Designing a nanobody against a bacterial HigA antidote protein

The surface this nanobody covers is a patch of helices, edged by loops, where glutamates lie beside leucines and aromatic rings. It belongs to a bacterial addiction module antidote protein of the HigA family. Every structure and every effect on binding described here comes from computation, not measurement.

Target sequence: MDIYNPCHPGEILREEYLKPLGLSVTEAALKLGITRKTLSAIINERSGISPVMALKPAKAFNTTPDLWTGMQSQYDLWQAKQTTKLDDVQIMYG

Starting nanobody: QVQLVESGGGLVQVGGSLRLSCVVSGSDFRLQLIGWYRQAPGKRREMVADILGSRYIRYAGSVKGRFTISRDNAKKTSYLQMNNVKPEDTGVYYCRLESARSYWGQGTQVTVSS

In silico complex, binder last:
């Protein structure tokens, strides 16, 4: 799958879940069982979502944990592609 | 209980356009990932596009720039606008609603003719 400039998972949590549901950061953090500081770091895109963290919105919003870990992985891969040179890597197939 | 019904498939000429629809019933549609997949004869089912909300939108490289996925939460419907179709776009198109478990429609056939 080619994903161009994917969203940070924190943007999706903030914009597609918290805002439409009318949840403050304080309310959401309480219901997710995490600190307000932890949630703020994620939704302000300062921290990613770990596999352990991914279980929490998955339960809260009836998603798979794979949705959240997948978003994080695609974001990280895209960021790596923007800054990583592969000139020293040789093709070993074909 | 959860049902997905695709429609809009059919015969389309190379370079033409077609719009597929997927109507979902029996679920809380708004917060769920909805996607389109396709399966050509003799090939594995592959992801074409998926969408969560208004900001999380993904496309397979083979359709990027030609297909557009969208959703209408009030109608619990996802659309796949297929433009500039190619012979390799031929196949059965399925919609998928993903929550803690996946739900699939029965598919709609798209055939691209020259």

Residues are numbered sequentially along each chain, not by an antibody scheme. At the start, the binder's CDR1 loop lies against target Tyr17, Pro20 and Leu21. CDR2 spans target Glu11, Glu15 and Glu16 and the nonpolar Ile12, Leu67 and Met71. CDR3 meets the target loop from Asn62 to Thr64, while framework Met47 touches target Met1. Each design is compared with its parent, the best design up to that point.

1. What does Ala100Ser do in CDR3? Predicted affinity is essentially unchanged. Alanine hydrogen-bonds to target Asn62 through its backbone, and serine keeps that bond while adding one from its hydroxyl. The new bond may only repay the cost of taking the hydroxyl out of water. The parent stays.

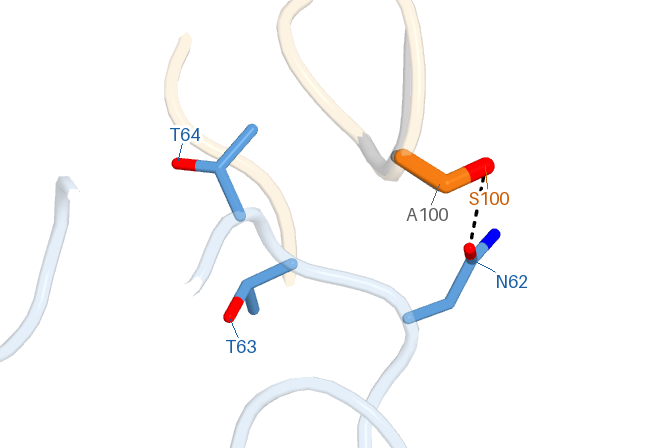
Ala100Ser beside target Asn62, Thr63 and Thr64, with the old side chain gray, the new one orange and target residues blue. Only one of the repeated predictions is pictured each time, with dashes for its possible hydrogen bonds; the description keeps to bonds found in a majority of the models.

2. How does Leu52Phe, in CDR2, compare with the parent? It is predicted to bind more weakly. Leucine rests on target Tyr17 and Leu67, and the ring reaches Ile12 and Thr63 as well. Binder Tyr56 gains a hydrogen bond to target Gln74, but binder Leu31 leaves target Leu21 and Ala100 loses its backbone bond to target Asn62. The extra bulk seems to shift the neighboring loops, and leucine is kept.

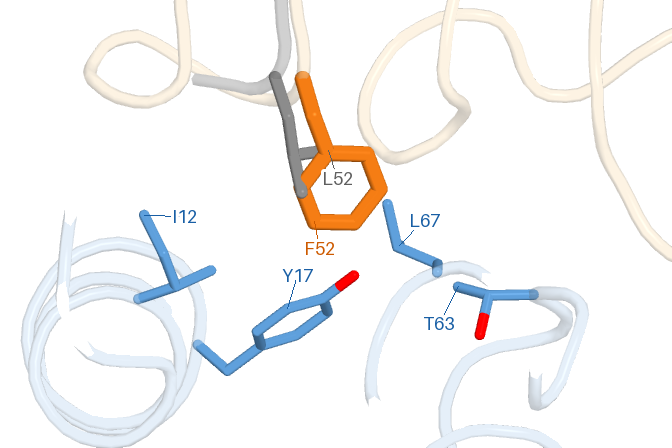
Leu52Phe with target Ile12, Tyr17, Thr63 and Leu67.

3. What follows from making Ser54Arg and Arg55Leu together in CDR2? Predicted affinity rises. The old Arg55 forms salt bridges with target Glu11 and Glu15. Leucine gives these up but still lies along Glu11, Glu15 and Glu16, and adds Ile12. The new Arg54 takes over the bridge to Glu15, at the cost of serine's side-chain bond to Glu16. Both positions retain their backbone bonds to Glu16. Charge pairing and nonpolar packing may be better divided this way, though neither swap can be credited alone. Both go into the new parent.

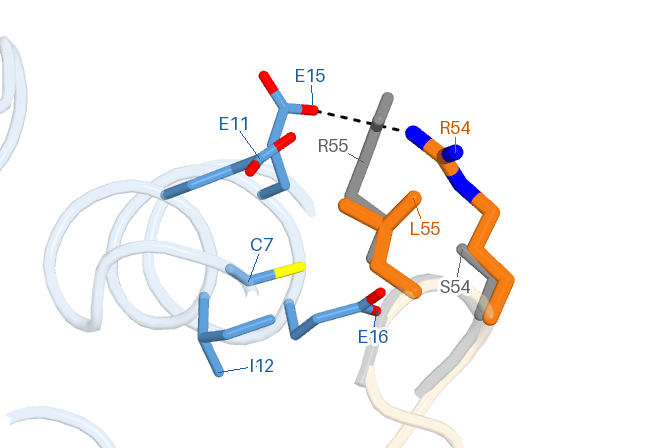
Ser54Arg and Arg55Leu with target Cys7, Glu11, Ile12, Glu15 and Glu16.

4. What happens with Leu52Ala? Predicted affinity falls sharply. The complex can no longer be modelled with confidence, so alanine's contacts are unknown. A methyl group probably cannot fill the space that leucine occupies against target Tyr17 and Leu67. Since phenylalanine also fares poorly, the site appears sensitive to size in both directions. The swap is dropped.

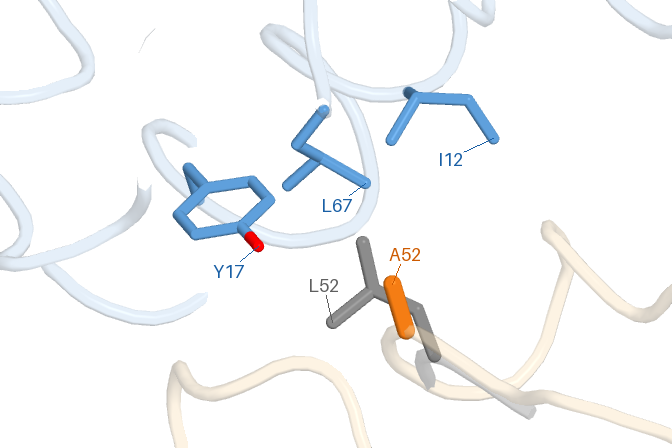
Leu52Ala with target Ile12, Tyr17 and Leu67.

5. Where do Gly53Tyr and Arg54His leave the design? It is inferior by the score. Glycine only grazes target Glu16, whereas tyrosine lies on Glu16 and Pro20 and bonds to Glu16 through its backbone. Histidine, shorter than arginine and mostly neutral, keeps the backbone bond to Glu16 but loses the salt bridge to Glu15. Binder Leu52 also slips off target Leu67. The lost bridge is a plausible cause, but the swaps are not separated, and neither is kept.

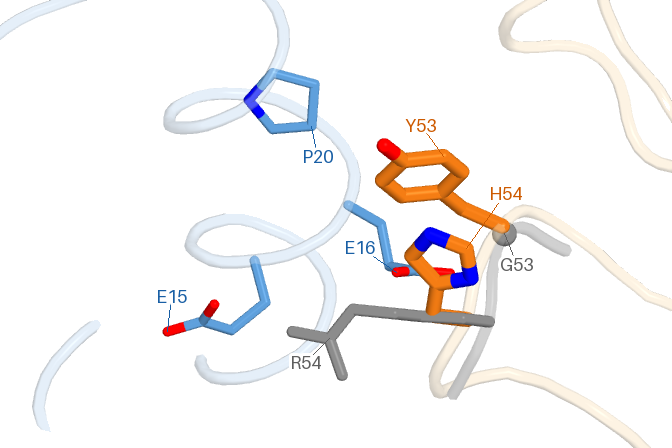
Gly53Tyr and Arg54His with target Glu15, Glu16 and Pro20.

6. How does the binder respond to Leu31Ile in CDR1 with Tyr56Thr in CDR2? The design is predicted to bind far more weakly, and no reliable binding arrangement emerges. In the parent, Leu31 covers target Tyr17 and Leu21, and Tyr56 covers Leu67 and Met71. Both replacements branch close to the backbone, and threonine is much smaller than tyrosine. Either could spoil a nonpolar contact, so the parent keeps both residues.

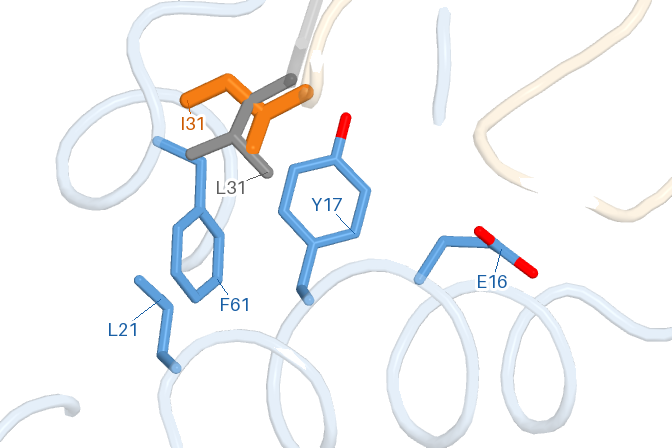
Leu31Ile with target Glu16, Tyr17, Leu21 and Phe61.

7. What is the effect of Tyr56Phe alone? Predicted affinity decreases. The ring stays on target Met71 but trades Leu67 for Ile12. The parent shows no hydrogen bond from the tyrosine hydroxyl to the target, so the contacts do not fully explain the loss. Perhaps the hydroxyl helps orient the ring. Tyrosine remains.

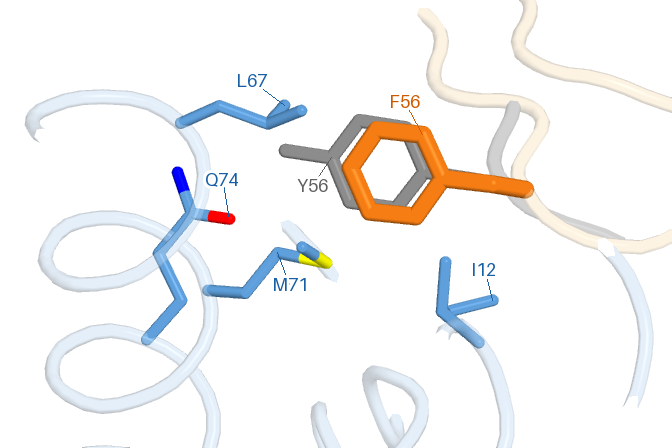
Tyr56Phe with target Ile12, Leu67, Met71 and Gln74.

8. What comes of pairing Gln32Lys in CDR1 with Ser99Leu in CDR3? The pair is predicted to bind more weakly. Glutamine only skims target Phe61 and Asn62, while lysine donates a hydrogen bond to the Phe61 backbone. Serine sits against Asn62, but leucine hardly meets that loop, and binder Leu52 loses target Leu67. The lost packing may outweigh the new bond, though it cannot be assigned to one swap. Both are discarded.

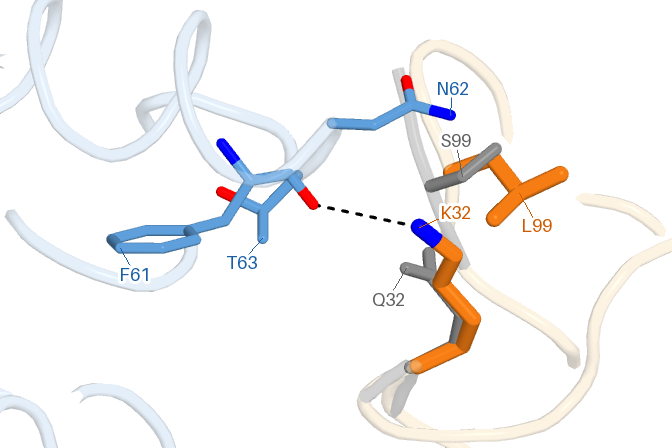
Gln32Lys and Ser99Leu with target Phe61, Asn62 and Thr63.

9. How does Leu55Ala fare in CDR2? Predicted affinity falls. Alanine holds on to target Glu16, backbone bond included, but cannot reach Glu11, Ile12 or Glu15. A hydrogen bond from binder Glu98 to target Thr64 also disappears. Glutamates have nonpolar stems beneath their charged tips, and leucine's length probably lets it cover them. Leucine is retained.

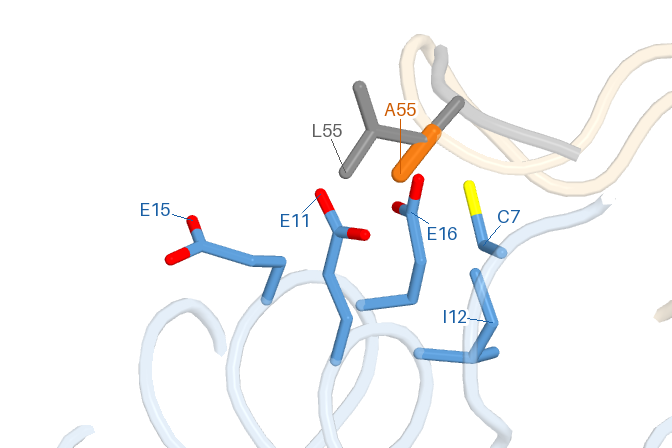
Leu55Ala with target Cys7, Glu11, Ile12, Glu15 and Glu16.

10. And Leu55Val, at the same position? Here predicted affinity decreases steeply. The backbone bond to target Glu16 survives, but the side chain touches Cys7 in place of Glu11, Ile12, Glu15 and Glu16. Size alone cannot be the reason, because the smaller alanine costs less. Valine's branch next to the backbone may sit awkwardly in this loop. The parent is unchanged.

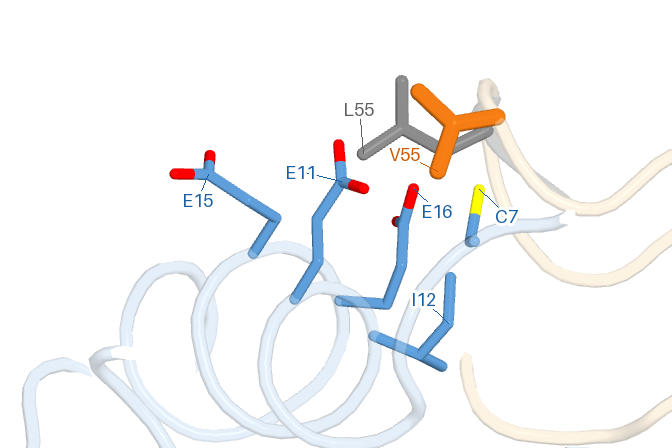
Leu55Val with target Cys7, Glu11, Ile12, Glu15 and Glu16.

11. What does Ala100Ser do now that the parent carries Arg54 and Leu55? Predicted affinity again holds level. Serine adds a side-chain hydrogen bond to target Asn62, while the backbone-to-backbone bond that alanine makes with that residue is no longer seen. One polar contact apparently substitutes for another, and alanine stays.

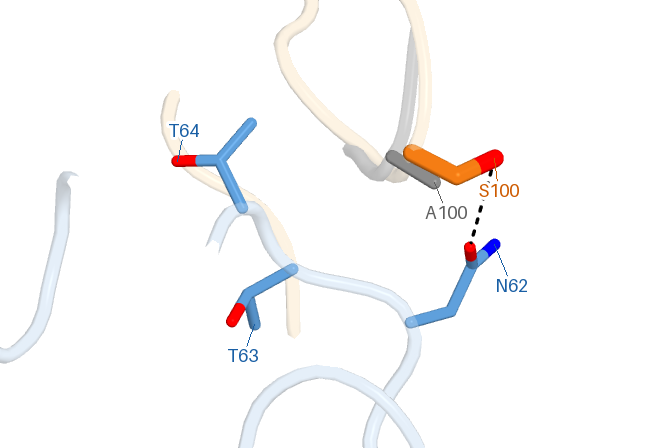
Ala100Ser with target Asn62, Thr63 and Thr64.

12. What about Ser99Phe, next door in CDR3? The design is about equal to the parent by the score. Despite its size, phenylalanine rests only on target Asn62, as serine does. Binder Gly53 gains a backbone bond to target Glu16, while Leu52 loses target Leu67 and Ala100 loses a backbone bond to Asn62. This polar loop seems to offer the ring no pocket, and the swap is not adopted.

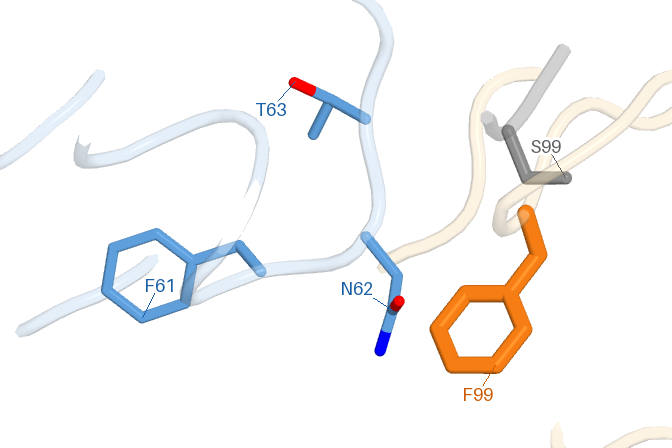
Ser99Phe with target Phe61, Asn62 and Thr63.

13. How does Leu31Met perform in CDR1? There is no appreciable change in predicted affinity. Methionine reproduces leucine's backbone bond to target Tyr17 and its packing against Tyr17 and Leu21. A flexible nonpolar chain of similar volume appears to do the same job, so the parent stands.

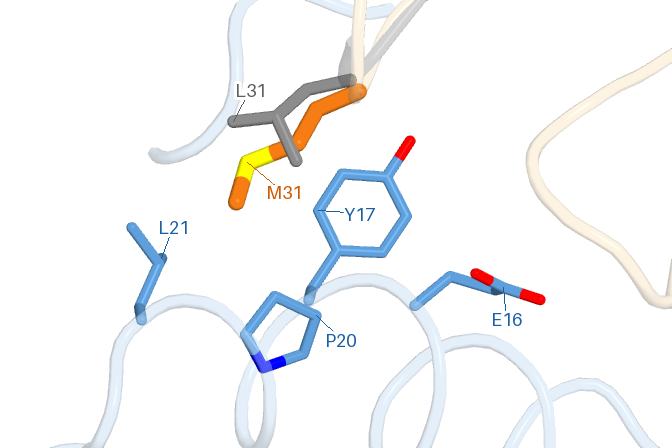
Leu31Met with target Glu16, Tyr17, Pro20 and Leu21.

14. What does Leu52Tyr bring to CDR2? The design is far inferior by the score, and its placement on the target is too uncertain to read. Tyrosine has the bulk of phenylalanine plus a hydroxyl, which may be hard to accommodate where leucine meets target Tyr17 and Leu67. Leucine stays, having outperformed a smaller residue and both larger ones.

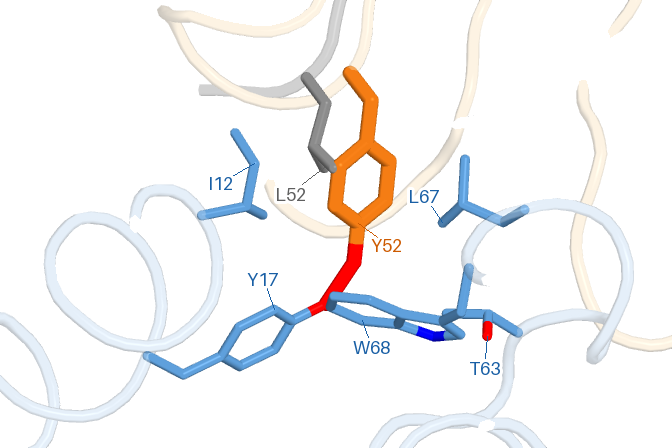
Leu52Tyr with target Ile12, Tyr17, Thr63, Leu67 and Trp68.

15. What results from combining Gly53Arg and Leu55Phe? Predicted affinity falls a long way, leaving no trustworthy model of the complex. In the parent, glycine brushes target Glu16 and leucine fits along Glu11, Ile12, Glu15 and Glu16. Arginine might suit this acidic helix by charge, but both swaps add bulk to one short loop and could crowd it. Which matters more is unresolved, and neither is carried forward.

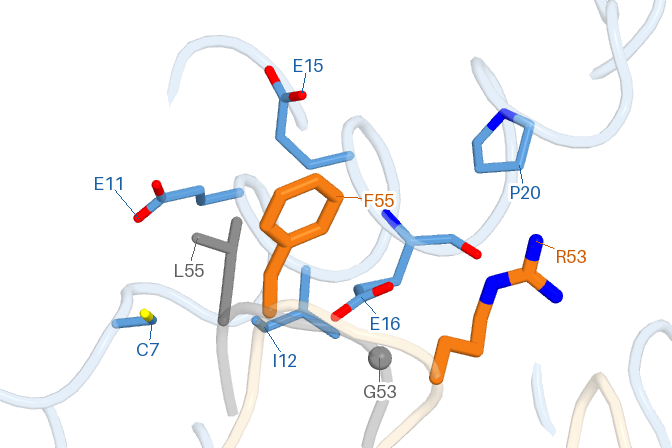
Gly53Arg and Leu55Phe with target Cys7, Glu11, Ile12, Glu15, Glu16 and Pro20.

16. What is the outcome of Leu31Trp in CDR1? This design is predicted to bind more tightly. Tryptophan preserves the backbone bond to target Tyr17 and the packing on Tyr17 and Leu21, and extends to Pro20. Proline rings stack well against aromatic faces. The broad indole likely covers surface that leucine and methionine leave open. Trp31 joins the parent.

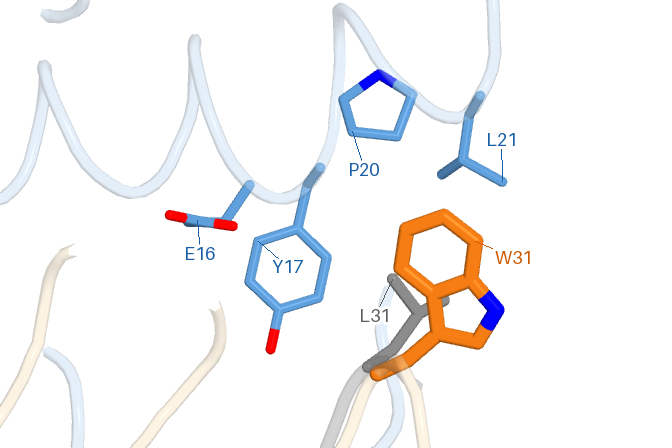
Leu31Trp with target Glu16, Tyr17, Pro20 and Leu21.

17. How does Leu55Ala behave with Trp31 in place? Once more, predicted affinity decreases. Alanine keeps target Glu15 and Glu16 this time but loses Glu11. Further away, binder Tyr56 leaves target Leu67, and both Ser99 and Ala100 lose contacts with target Asn62. This suggests that Leu55 helps seat the whole binder, and it is kept.

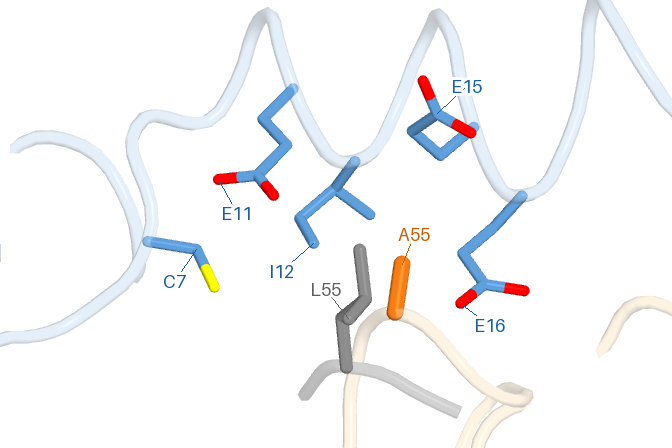
Leu55Ala with target Cys7, Glu11, Ile12, Glu15 and Glu16.

18. What does Leu33Pro do in CDR1? Predicted affinity increases. Leucine scarcely reaches target Leu67, whereas proline packs against it. Binder Gln32 gains a hydrogen bond to the target's Phe61 backbone, Leu52 shifts from target Leu67 to Glu16, and Leu55 picks up target Cys7. In CDR3, Glu98 and Ser99 lose their packing on target Thr64 and Asn62. Proline restricts the backbone and may hold CDR1 in a shape that fits. This design becomes the parent.

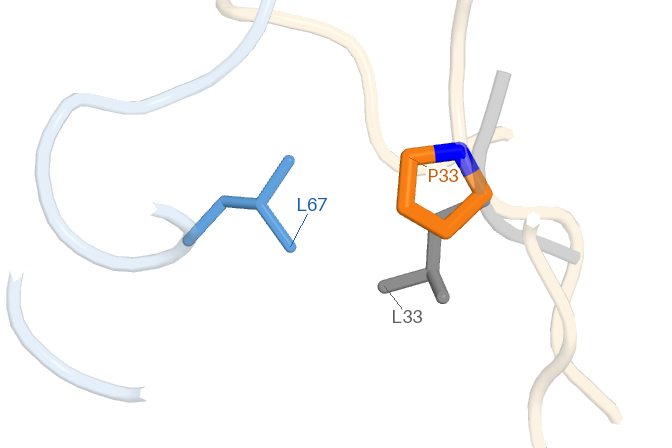
Leu33Pro with target Leu67.

19. How do Ser99Leu and Ala100Asn work together in CDR3? The design is inferior by the score. Position 99, only loosely in touch before, gains a backbone-to-backbone bond with target Thr64. Binder Glu98 also engages Thr64, and Gln32 bonds to the target's Asn62 backbone. Asparagine, however, loses alanine's packing and backbone bond at Asn62. That close fit may be worth more than the additions, although the swaps are not tested separately here. Neither is kept.

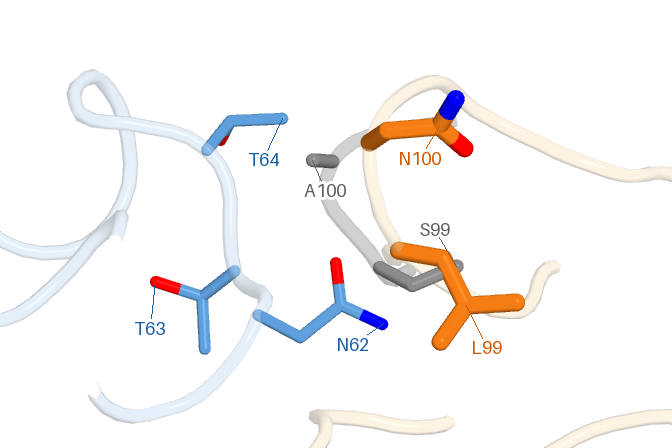
Ser99Leu and Ala100Asn with target Asn62, Thr63 and Thr64.

The best overall is design 18, which carries Leu31Trp, Leu33Pro, Ser54Arg and Arg55Leu. It is far superior to the start by the score, and its interface is modelled with confidence.

Final nanobody: QVQLVESGGGLVQVGGSLRLSCVVSGSDFRWQPIGWYRQAPGKRREMVADILGRLYIRYAGSVKGRFTISRDNAKKTSYLQMNNVKPEDTGVYYCRLESARSYWGQGTQVTVSS

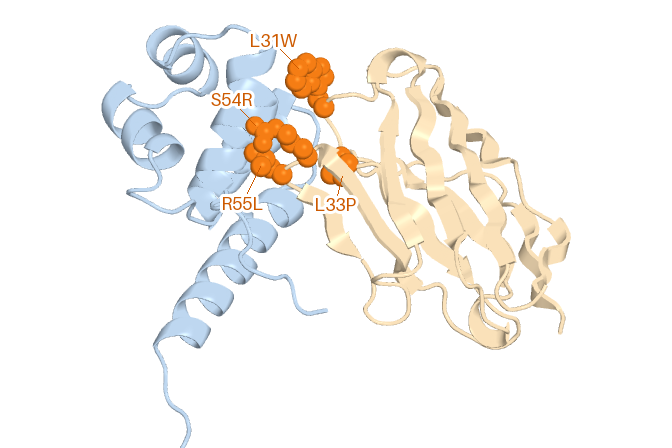
The final complex, with the target pale blue, the binder pale orange and side chains that differ from the start as orange spheres.

On this target, the predictions favor an interface carried by CDR1 and CDR2. In CDR1 they favor a broad aromatic at 31, covering target Tyr17, Pro20 and Leu21, and proline at 33 against target Leu67. In CDR2 they favor a medium aliphatic, leucine, at 52 against target Tyr17, and tyrosine at 56 over target Leu67 and Met71. The target's acidic helix is best met by arginine at 54, paired with Glu15, together with leucine at 55 along the glutamate stems, both bonding to Glu16 through their backbones. In CDR3, a small residue at 100 suffices beside target Asn62.

The predictions disfavor alanine or an aromatic at 52, alanine or valine at 55, and removing the hydroxyl at 56. Large residues at 53 and leucine at 99 also fare poorly, though only in combination with other swaps. An added hydrogen bond or a longer reach is not enough by itself, especially when contacts elsewhere are lost in exchange.